Interviewer: What is the starting design, and how does it sit on its target, a transcription regulator from Paucilactobacillus suebicus?

Target sequence: MNKYSKEITMADQYVNDIFDELSMFISQDGIQDDEKIWAANHVDDPQLKEIIAHLSTTDIKVMVQLAWDDSYHAKQLPSLTGVSQATVSRVLTKLEKYDVAYKYRDTKNNKEVLVRLTDKGRELAVVHTKLDQALLKQAQEVMQKYSRDDLAKFVSMLHDIRQIRAK

Starting nanobody: QVQLQESGGGSVQAGGSLRLSCVASGSIFSRMIFDWYRQAPGKQRELVAGISRKGDTFYGDFVKGRFTISRDNAKNTVYLQMDSLKPEDTAVYYCAAYYRDDSGGLYLYWGHGTQVTVSS

Predicted structure:
Amino acid sequence: MNKYSKEITMADQYVNDIFDELSMFISQDGIQDDEKIWAANHVDDPQLKEIIAHLSTTDIKVMVQLAWDDSYHAKQLPSLTGVSQATVSRVLTKLEKYDVAYKYRDTKNNKEVLVRLTDKGRELAVVHTKLDQALLKQAQEVMQKYSRDDLAKFVSMLHDIRQIRAK
Amino acid sequence: QVQLQESGGGSVQAGGSLRLSCVASGSIFSRMIFDWYRQAPGKQRELVAGISRKGDTFYGDFVKGRFTISRDNAKNTVYLQMDSLKPEDTAVYYCAAYYRDDSGGLYLYWGHGTQVTVSS
């Protein structure tokens, strides 16, 4: 075997290792449980603790998006969150059920559905934003040992991996 | 730190009117959205009305055109004009404020509430 065959084989092994790590990351259940525990410990209201236990990562993503502005047209949310319109619709119905968000129509523009957070939704969004900020700070500390060039290459690799599609 | 103080509650007979006020401390009033909530004994807190930074308003279904929310940025005050009051409007009314800073920090503030009592 020549040196090029050995290098190609080693590159295939590193690609496999990368996808093994991504598979472990995607399937890791403990991260979501830790985040729910953290969030529940940052609210006093038992109703809010109960809601936290029932919200999925996707539910939280839509909820936190709603906190960035006064209101949103429901049609904006799929593109803003990267979640399909069908999934957004199911999430909004769930958020209404838990009194986290509500839909309404402007009296001047009766054709458009607007979405806003309730008081509960706003409190939960505050808690989850603090969690995101704490996690970002932790990530920055973990990543300090890597060069800026290493981090730039890693972002590029993750972007390329994200474009991989069946078909 | 923002503090909210409600006033204007009291007792009225059915069909009467009250005007609630919520005064906010601090310089960020014009960047806040405000909601009025109410809570009767033994009931869950429910949305009465809200007003965006731009003045867009919305109302709970039970309001049926009887209440009007407004804001005066010069006075750092949000109002709830309540007309055609009914005994079922009896509750403690709370002002809530929501603020997002430029860095993405989110803040929620509550007033202490003001009692509204409507007698038959």
């Amino acid at each position: 075997m020549n040196k090029y065959s050995k290098e190609i084989t080693m590159a295939d092994q590193y690609v496999n290792d990368i996808f093994d790590e991504l598979s472990m990351f995607i399937s890791q259940d403990g991260i979501q449980d830790d985040e729910k525990i953290w969030a529940a410990n940052h609210v006093d209201d038992p109703q809010l603790k109960e809601i936290i236990a029932h919200l999925s990562t996707t539910d939280i993503k839509v909820m936190v998006q709603l906190a960035w502005d006064d209101s949103y047209h429901a049609k904006q949310l799929p593109s803003l969150t990267g979640v399909s319109q069908a999934t957004v619709s199911r999430v909004l119905t769930k958020l209404e059920k838990y009194d986290v968000a509500y839909k309404y129509r402007d009296t001047k523009n009766n054709k458009e559905v607007l979405v806003r957070l309730t008081d509960k939704g706003r409190e939960l969004a505050v808690v989850h934003t603090k969690l995101d900020q704490a996690l970002l700070k932790q990530a920055q500390e973990v990543m300090q040992k890597y060069s800026r060039d290493d981090l730039a290459k890693f972002v590029s690799m993750l972007h390329d991996i994200r474009q991989i599609r069946a078909k | 730190q923002v503090q909210l103080q409600e006033s204007g509650g009291g007792s009225v007979q059915a069909g009467g009117s009250l005007r609630l006020s919520c005064v906010a401390s601090g310089s960020i009033f014009s960047r806040m959205i405000f909601d009025w909530y109410r809570q009767a004994p033994g009931k869950q807190r429910e949305l009465v009305a809200g007003i965006s930074r731009k003045g867009d308003t919305f109302y709970g279904d039970f309001v049926k055109g009887r209440f009007t929310i407004s804001r005066d940025n010069a006075k750092n005050t949000v109002y709830l004009q309540m007309d055609s009051l009914k005994p079922e409007d009896t509750a403690v009314y709370y002002c809530a404020a929501y603020y997002r800073d430029d860095s993405g920090g989110l803040y929620l503030y509550w007033g202490h509430g003001t009692q509204v009592t409507v007698s038959s």

Designer: All structures and outcomes here are computed predictions, not measurements. Numbering is sequential along each chain, without an antibody scheme. The binder's Asp35 forms salt bridges with target Arg116 and Arg122, while its framework residues Tyr37, Arg45 and Trp110 gather around target Asp119. CDR2 meets target Asp69, Asp70, Tyr102 and Tyr104, and CDR3 lies against target Trp68 and the helix carrying Arg122.

Interviewer: What comes of changing the binder's Ser52 to Arg and Arg100 to Asp?

Designer: Predicted affinity decreases. In the starting binder, Ser52 rests against target Asp70, and Arg100 hydrogen-bonds to the backbone of target Trp68. The variant has no reliable pose, but arginine may crowd the first site, and aspartate probably cannot replace that bond.

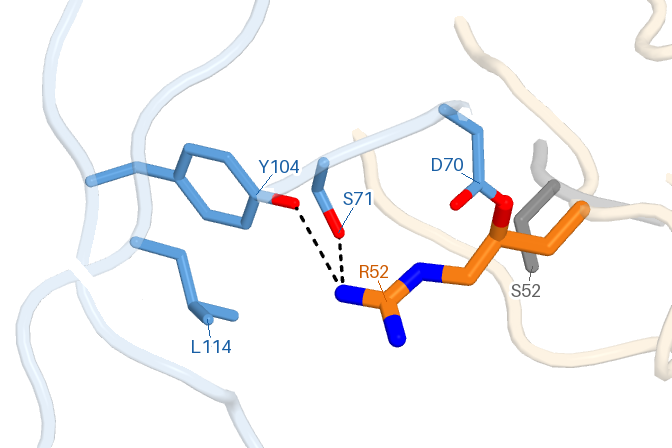
Binder Ser52 to Arg beside target Asp70 and Ser71, with the old side chain gray, the new one orange and target residues blue. These views use one predicted model apiece and draw its polar contacts as dashes; only those that persist from model to model count as bonds in the text.

Interviewer: And Gly50 to Asn with Arg100 to Tyr?

Designer: The pair is disfavored by the calculation, and its placement is uncertain. Gly50 in CDR2 only grazes target Arg116. Adding a side chain there could be costly, as could losing Arg100's hydrogen bond.

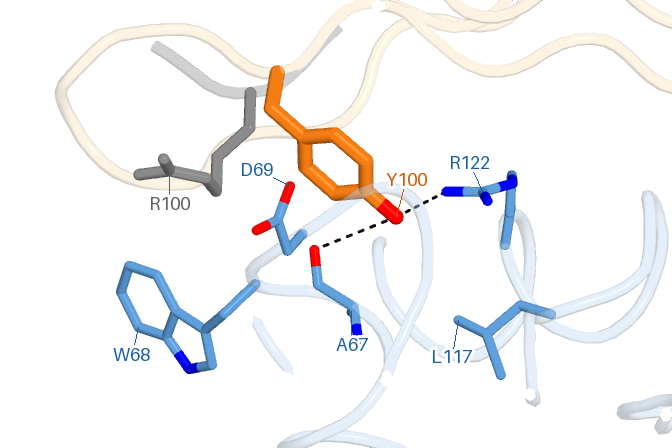
Binder Arg100 to Tyr near target Ala67, Trp68 and Asp69.

Interviewer: What about Phe58 to Leu, in CDR2?

Designer: It is predicted to be tolerated, with essentially no change, so the starting design remains the incumbent. Leucine keeps contact with target Tyr104 and Arg116 while losing Tyr102, suggesting that this strand surface does not require an aromatic partner.

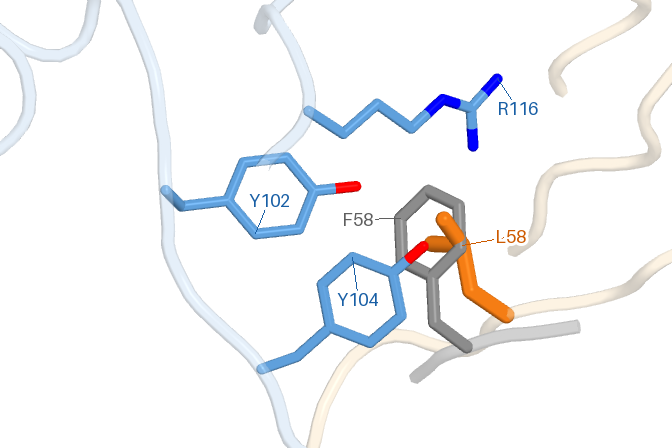
Binder Phe58 to Leu with target Tyr102, Tyr104 and Arg116.

Interviewer: How does Thr57 to Ile fare alongside Phe58 to Ile?

Designer: Predicted affinity is higher, and both replacements carry forward. Ile57 brushes target Thr107, where threonine has no consistent contact. Ile58 lies against target Tyr102 and Tyr104 but gives up Arg116. A branched hydrophobic side chain may suit those rings, though either replacement could supply the gain.

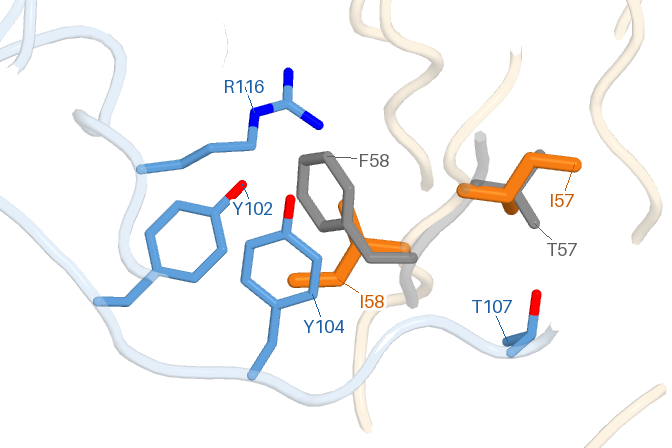
Binder Thr57 to Ile and Phe58 to Ile with target Tyr102, Tyr104 and Thr107.

Interviewer: What does Leu106 to Ile do in CDR3?

Designer: Predicted affinity is lower than the incumbent's. Leu106 nestles among target Ala67, Ala125, Val126 and Thr129. Isoleucine yields no dependable pose; since it is similarly hydrophobic, its branching nearer the backbone may fit these helices less well.

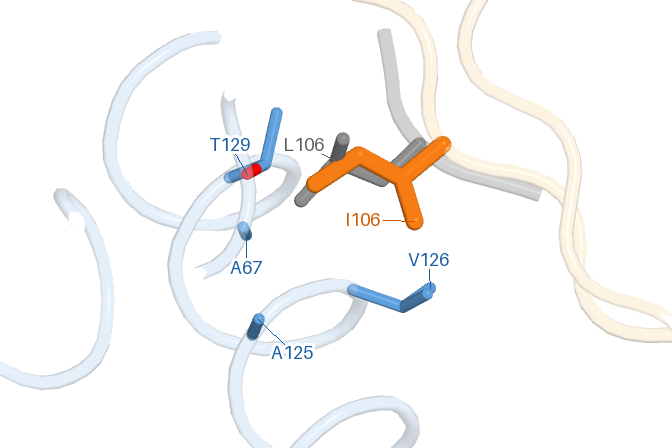
Binder Leu106 to Ile among target Ala67, Ala125, Val126 and Thr129.

Interviewer: And Ile33 to Tyr with Tyr107 to Leu?

Designer: That is predicted to be severely damaging. The binder's Ile33, in CDR1, touches target Asp70, while its Tyr107 in CDR3 only skims target Val126. A ring at 33 might crowd the interface, or Tyr107 might support its own loop, but there is no trustworthy pose to settle it.

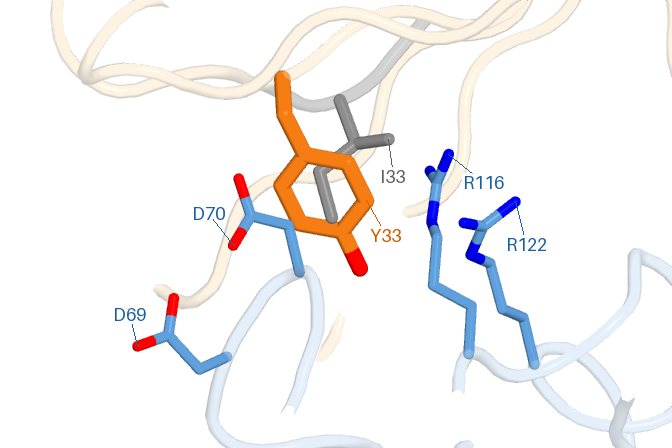
Binder Ile33 to Tyr near target Asp70, Arg116 and Arg122.

Interviewer: What about Gly104 to Gln with Tyr107 to Met?

Designer: Predicted affinity decreases sharply, and the binder's placement is unresolved. Both CDR3 residues make only glancing contacts, Gly104 with target Trp68, Thr129 and Gln133, and Tyr107 with target Val126. These do not explain so large a loss; altered loop shape is one possibility.

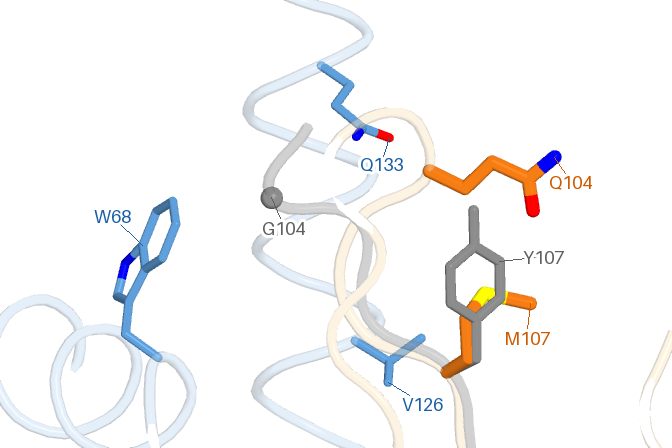
Binder Gly104 to Gln and Tyr107 to Met, overlaid on the incumbent's pose near target Trp68, Val126 and Gln133.

Interviewer: How do Ile33 to Ser and Tyr98 to Leu fare together?

Designer: They are strongly favored by the calculation, making this variant the incumbent. Ser33 hydrogen-bonds to target Asp70, plausibly a better match for a carboxylate than isoleucine's hydrocarbon. In CDR3, Leu98 stays against target Arg122 but loses tyrosine's packing and backbone hydrogen bond with target Ala67.

Elsewhere, binder Ile58 gains contact with target Arg116, while binder Tyr37 loses its hydrogen bond to the backbone of target Asp119. The binder's Leu47 and Arg53 also stop packing against target Tyr102 and Asp70, respectively. Neither replacement can take the credit alone.

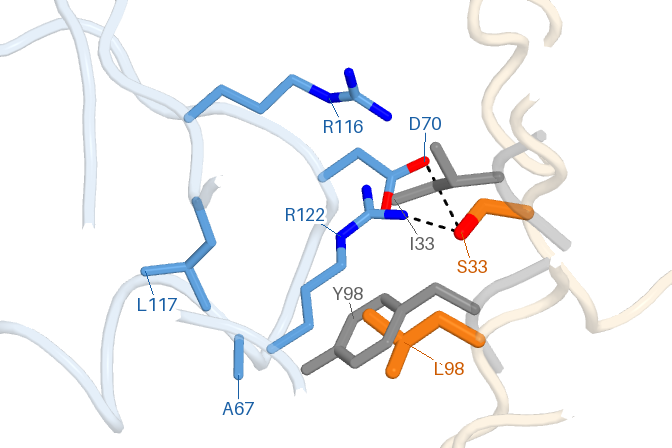
Binder Ile33 to Ser and Tyr98 to Leu with target Ala67, Asp70 and Arg122.

Interviewer: What follows from Leu98 to Gly?

Designer: Predicted affinity is much lower, with no reliable pose. Glycine removes the side chain lying against target Arg122, probably leaving a gap and perhaps loosening the base of CDR3.

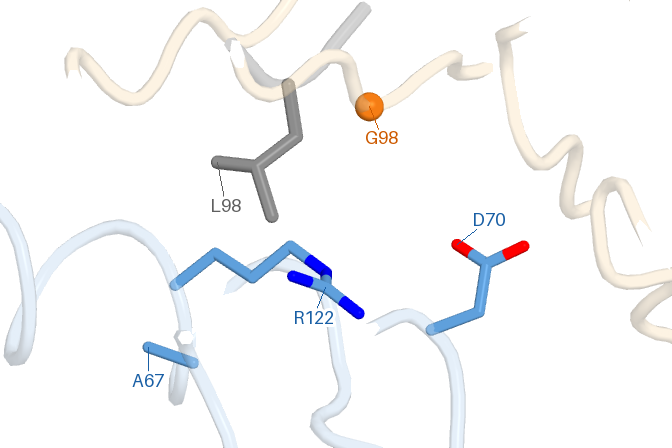
Binder Leu98 to Gly near target Ala67, Asp70 and Arg122.

Interviewer: And Ile58 to Phe with Leu98 to Tyr, restoring two starting residues?

Designer: This is computed to be highly unfavorable. Phe58 keeps target Tyr104 and Arg116 but loses Tyr102. Tyr98 still meets target Arg122, and binder Tyr37 regains its hydrogen bond, so contacts hardly explain the size of the loss. Ser33 is still present, which suggests that the incumbent's advantage also depends on Ile58, Leu98 or both.

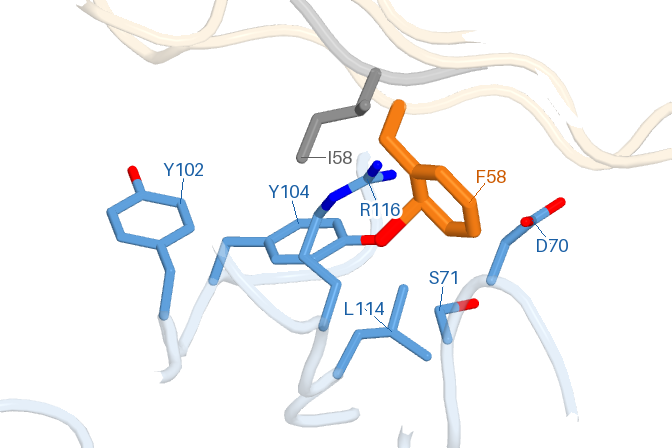
Binder Ile58 to Phe with target Tyr102, Tyr104 and Arg116.

Interviewer: What does Leu108 to Tyr do in CDR3?

Designer: Predicted affinity increases, and the variant becomes the incumbent. Tyrosine keeps leucine's contacts with target Arg122 and Glu123 and also reaches Asp119. A broad ring with a polar tip may suit this charged helix face. Other binder residues could contribute: Tyr37 and Arg100 gain hydrogen bonds to the backbones of target Asp119 and Ala67, respectively, and Arg53 gains a salt bridge to target Asp70.

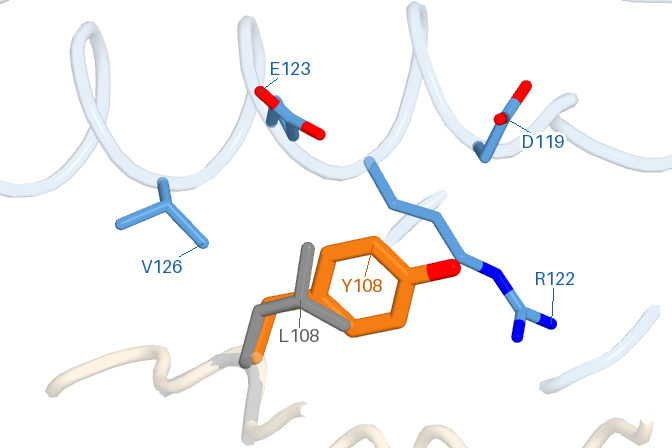
Binder Leu108 to Tyr beside target Asp119, Arg122 and Glu123.

Interviewer: How about Asp35 to Tyr, in CDR1?

Designer: It is predicted to be very damaging. Asp35 pairs with both target Arg116 and Arg122. The variant cannot be placed with confidence, but a neutral, bulky ring cannot form those salt bridges and may also crowd the arginines.

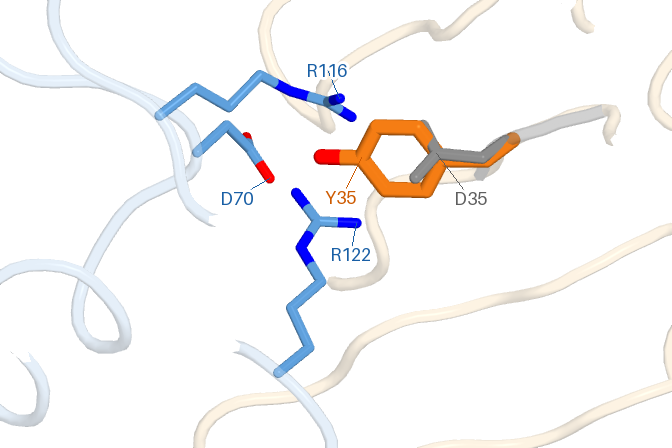
Binder Asp35 to Tyr, overlaid on the incumbent's pose near target Arg116 and Arg122.

Interviewer: And Gly104 to Pro with Tyr108 to Arg?

Designer: The combination is strongly disfavored by the calculation, and no clear pose emerges. It removes the ring contacting target Asp119, Arg122 and Glu123. Arginine might complement the two acids, yet could be repelled by Arg122. Proline could separately distort the loop where glycine skims target Trp68.

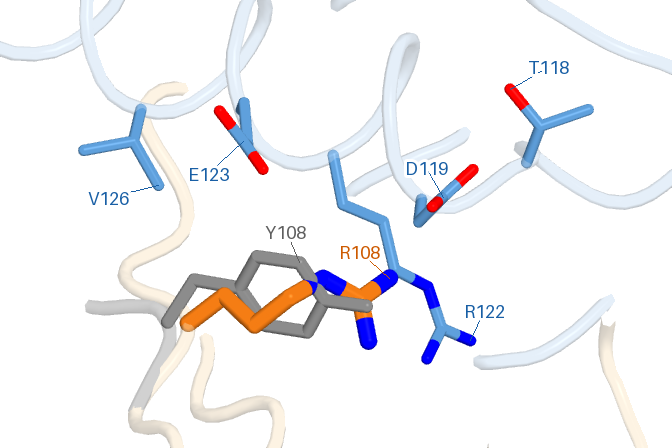
Binder Tyr108 to Arg, overlaid on the incumbent's pose near target Asp119, Arg122 and Glu123.

Interviewer: What comes of Ile58 to Asn with Arg100 to Leu?

Designer: Predicted affinity decreases greatly, leaving the new contacts uncertain. Polar asparagine is probably a poorer partner than isoleucine for target Tyr102 and Tyr104. Arg100 rests on target Trp68 and hydrogen-bonds to the backbone of target Ala67, a bond leucine's side chain cannot make. Either loss could dominate.

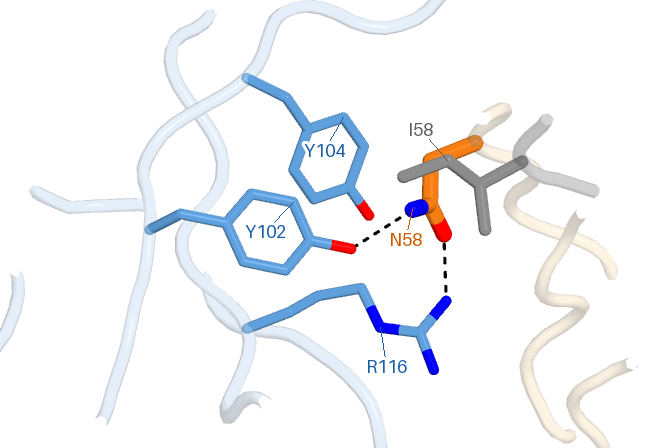
Binder Ile58 to Asn with target Tyr102, Tyr104 and Arg116.

Interviewer: How does Asp35 to Trp fare with Leu98 to Asp?

Designer: It is computed to be very unfavorable, without a dependable pose. Tryptophan forfeits the salt bridges to target Arg116 and Arg122, and aspartate removes leucine's nonpolar contact with the latter. An acid at 98 apparently cannot compensate in this combination.

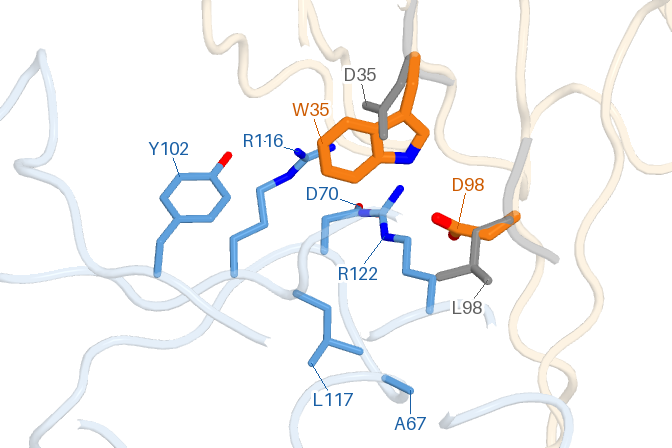
Binder Asp35 to Trp and Leu98 to Asp, overlaid on the incumbent's pose near target Arg116 and Arg122.

Interviewer: Which design comes out best overall?

Designer: The one carrying Ile33 to Ser, Thr57 to Ile, Phe58 to Ile, Tyr98 to Leu and Leu108 to Tyr. Its interface is modelled with confidence, and its predicted affinity is much higher than the starting design's.

Final sequence: QVQLQESGGGSVQAGGSLRLSCVASGSIFSRMSFDWYRQAPGKQRELVAGISRKGDIIYGDFVKGRFTISRDNAKNTVYLQMDSLKPEDTAVYYCAALYRDDSGGLYYYWGHGTQVTVSS

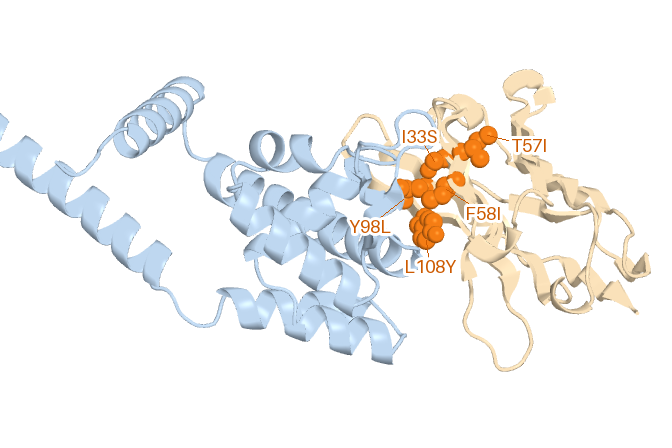
The final complex, with the target pale blue, the binder pale orange and side chains that differ from the start as orange spheres.

Interviewer: What does this target want from a binder?

Designer: The predictions favor a small acid at binder position 35, facing target Arg116 and Arg122. Around target Asp69 and Asp70, the favored design offers small polar Ser33 and Ser52 and basic Arg53 and Lys54. Its Tyr37, Arg45 and Trp110 meet target Asp119, though no variant tests them.

For packing, the predictions favor an aliphatic residue at binder position 58 against the target's tyrosines, leucines at 98 and 106, and tyrosine at 108 along the charged helix, with Arg100 kept beside target Trp68. Single replacements argue against tyrosine at 35, glycine at 98 and isoleucine at 106. Bulk at 33 and changes to binder Arg100, Gly104 or Tyr107 also look risky, though that evidence comes only from paired replacements.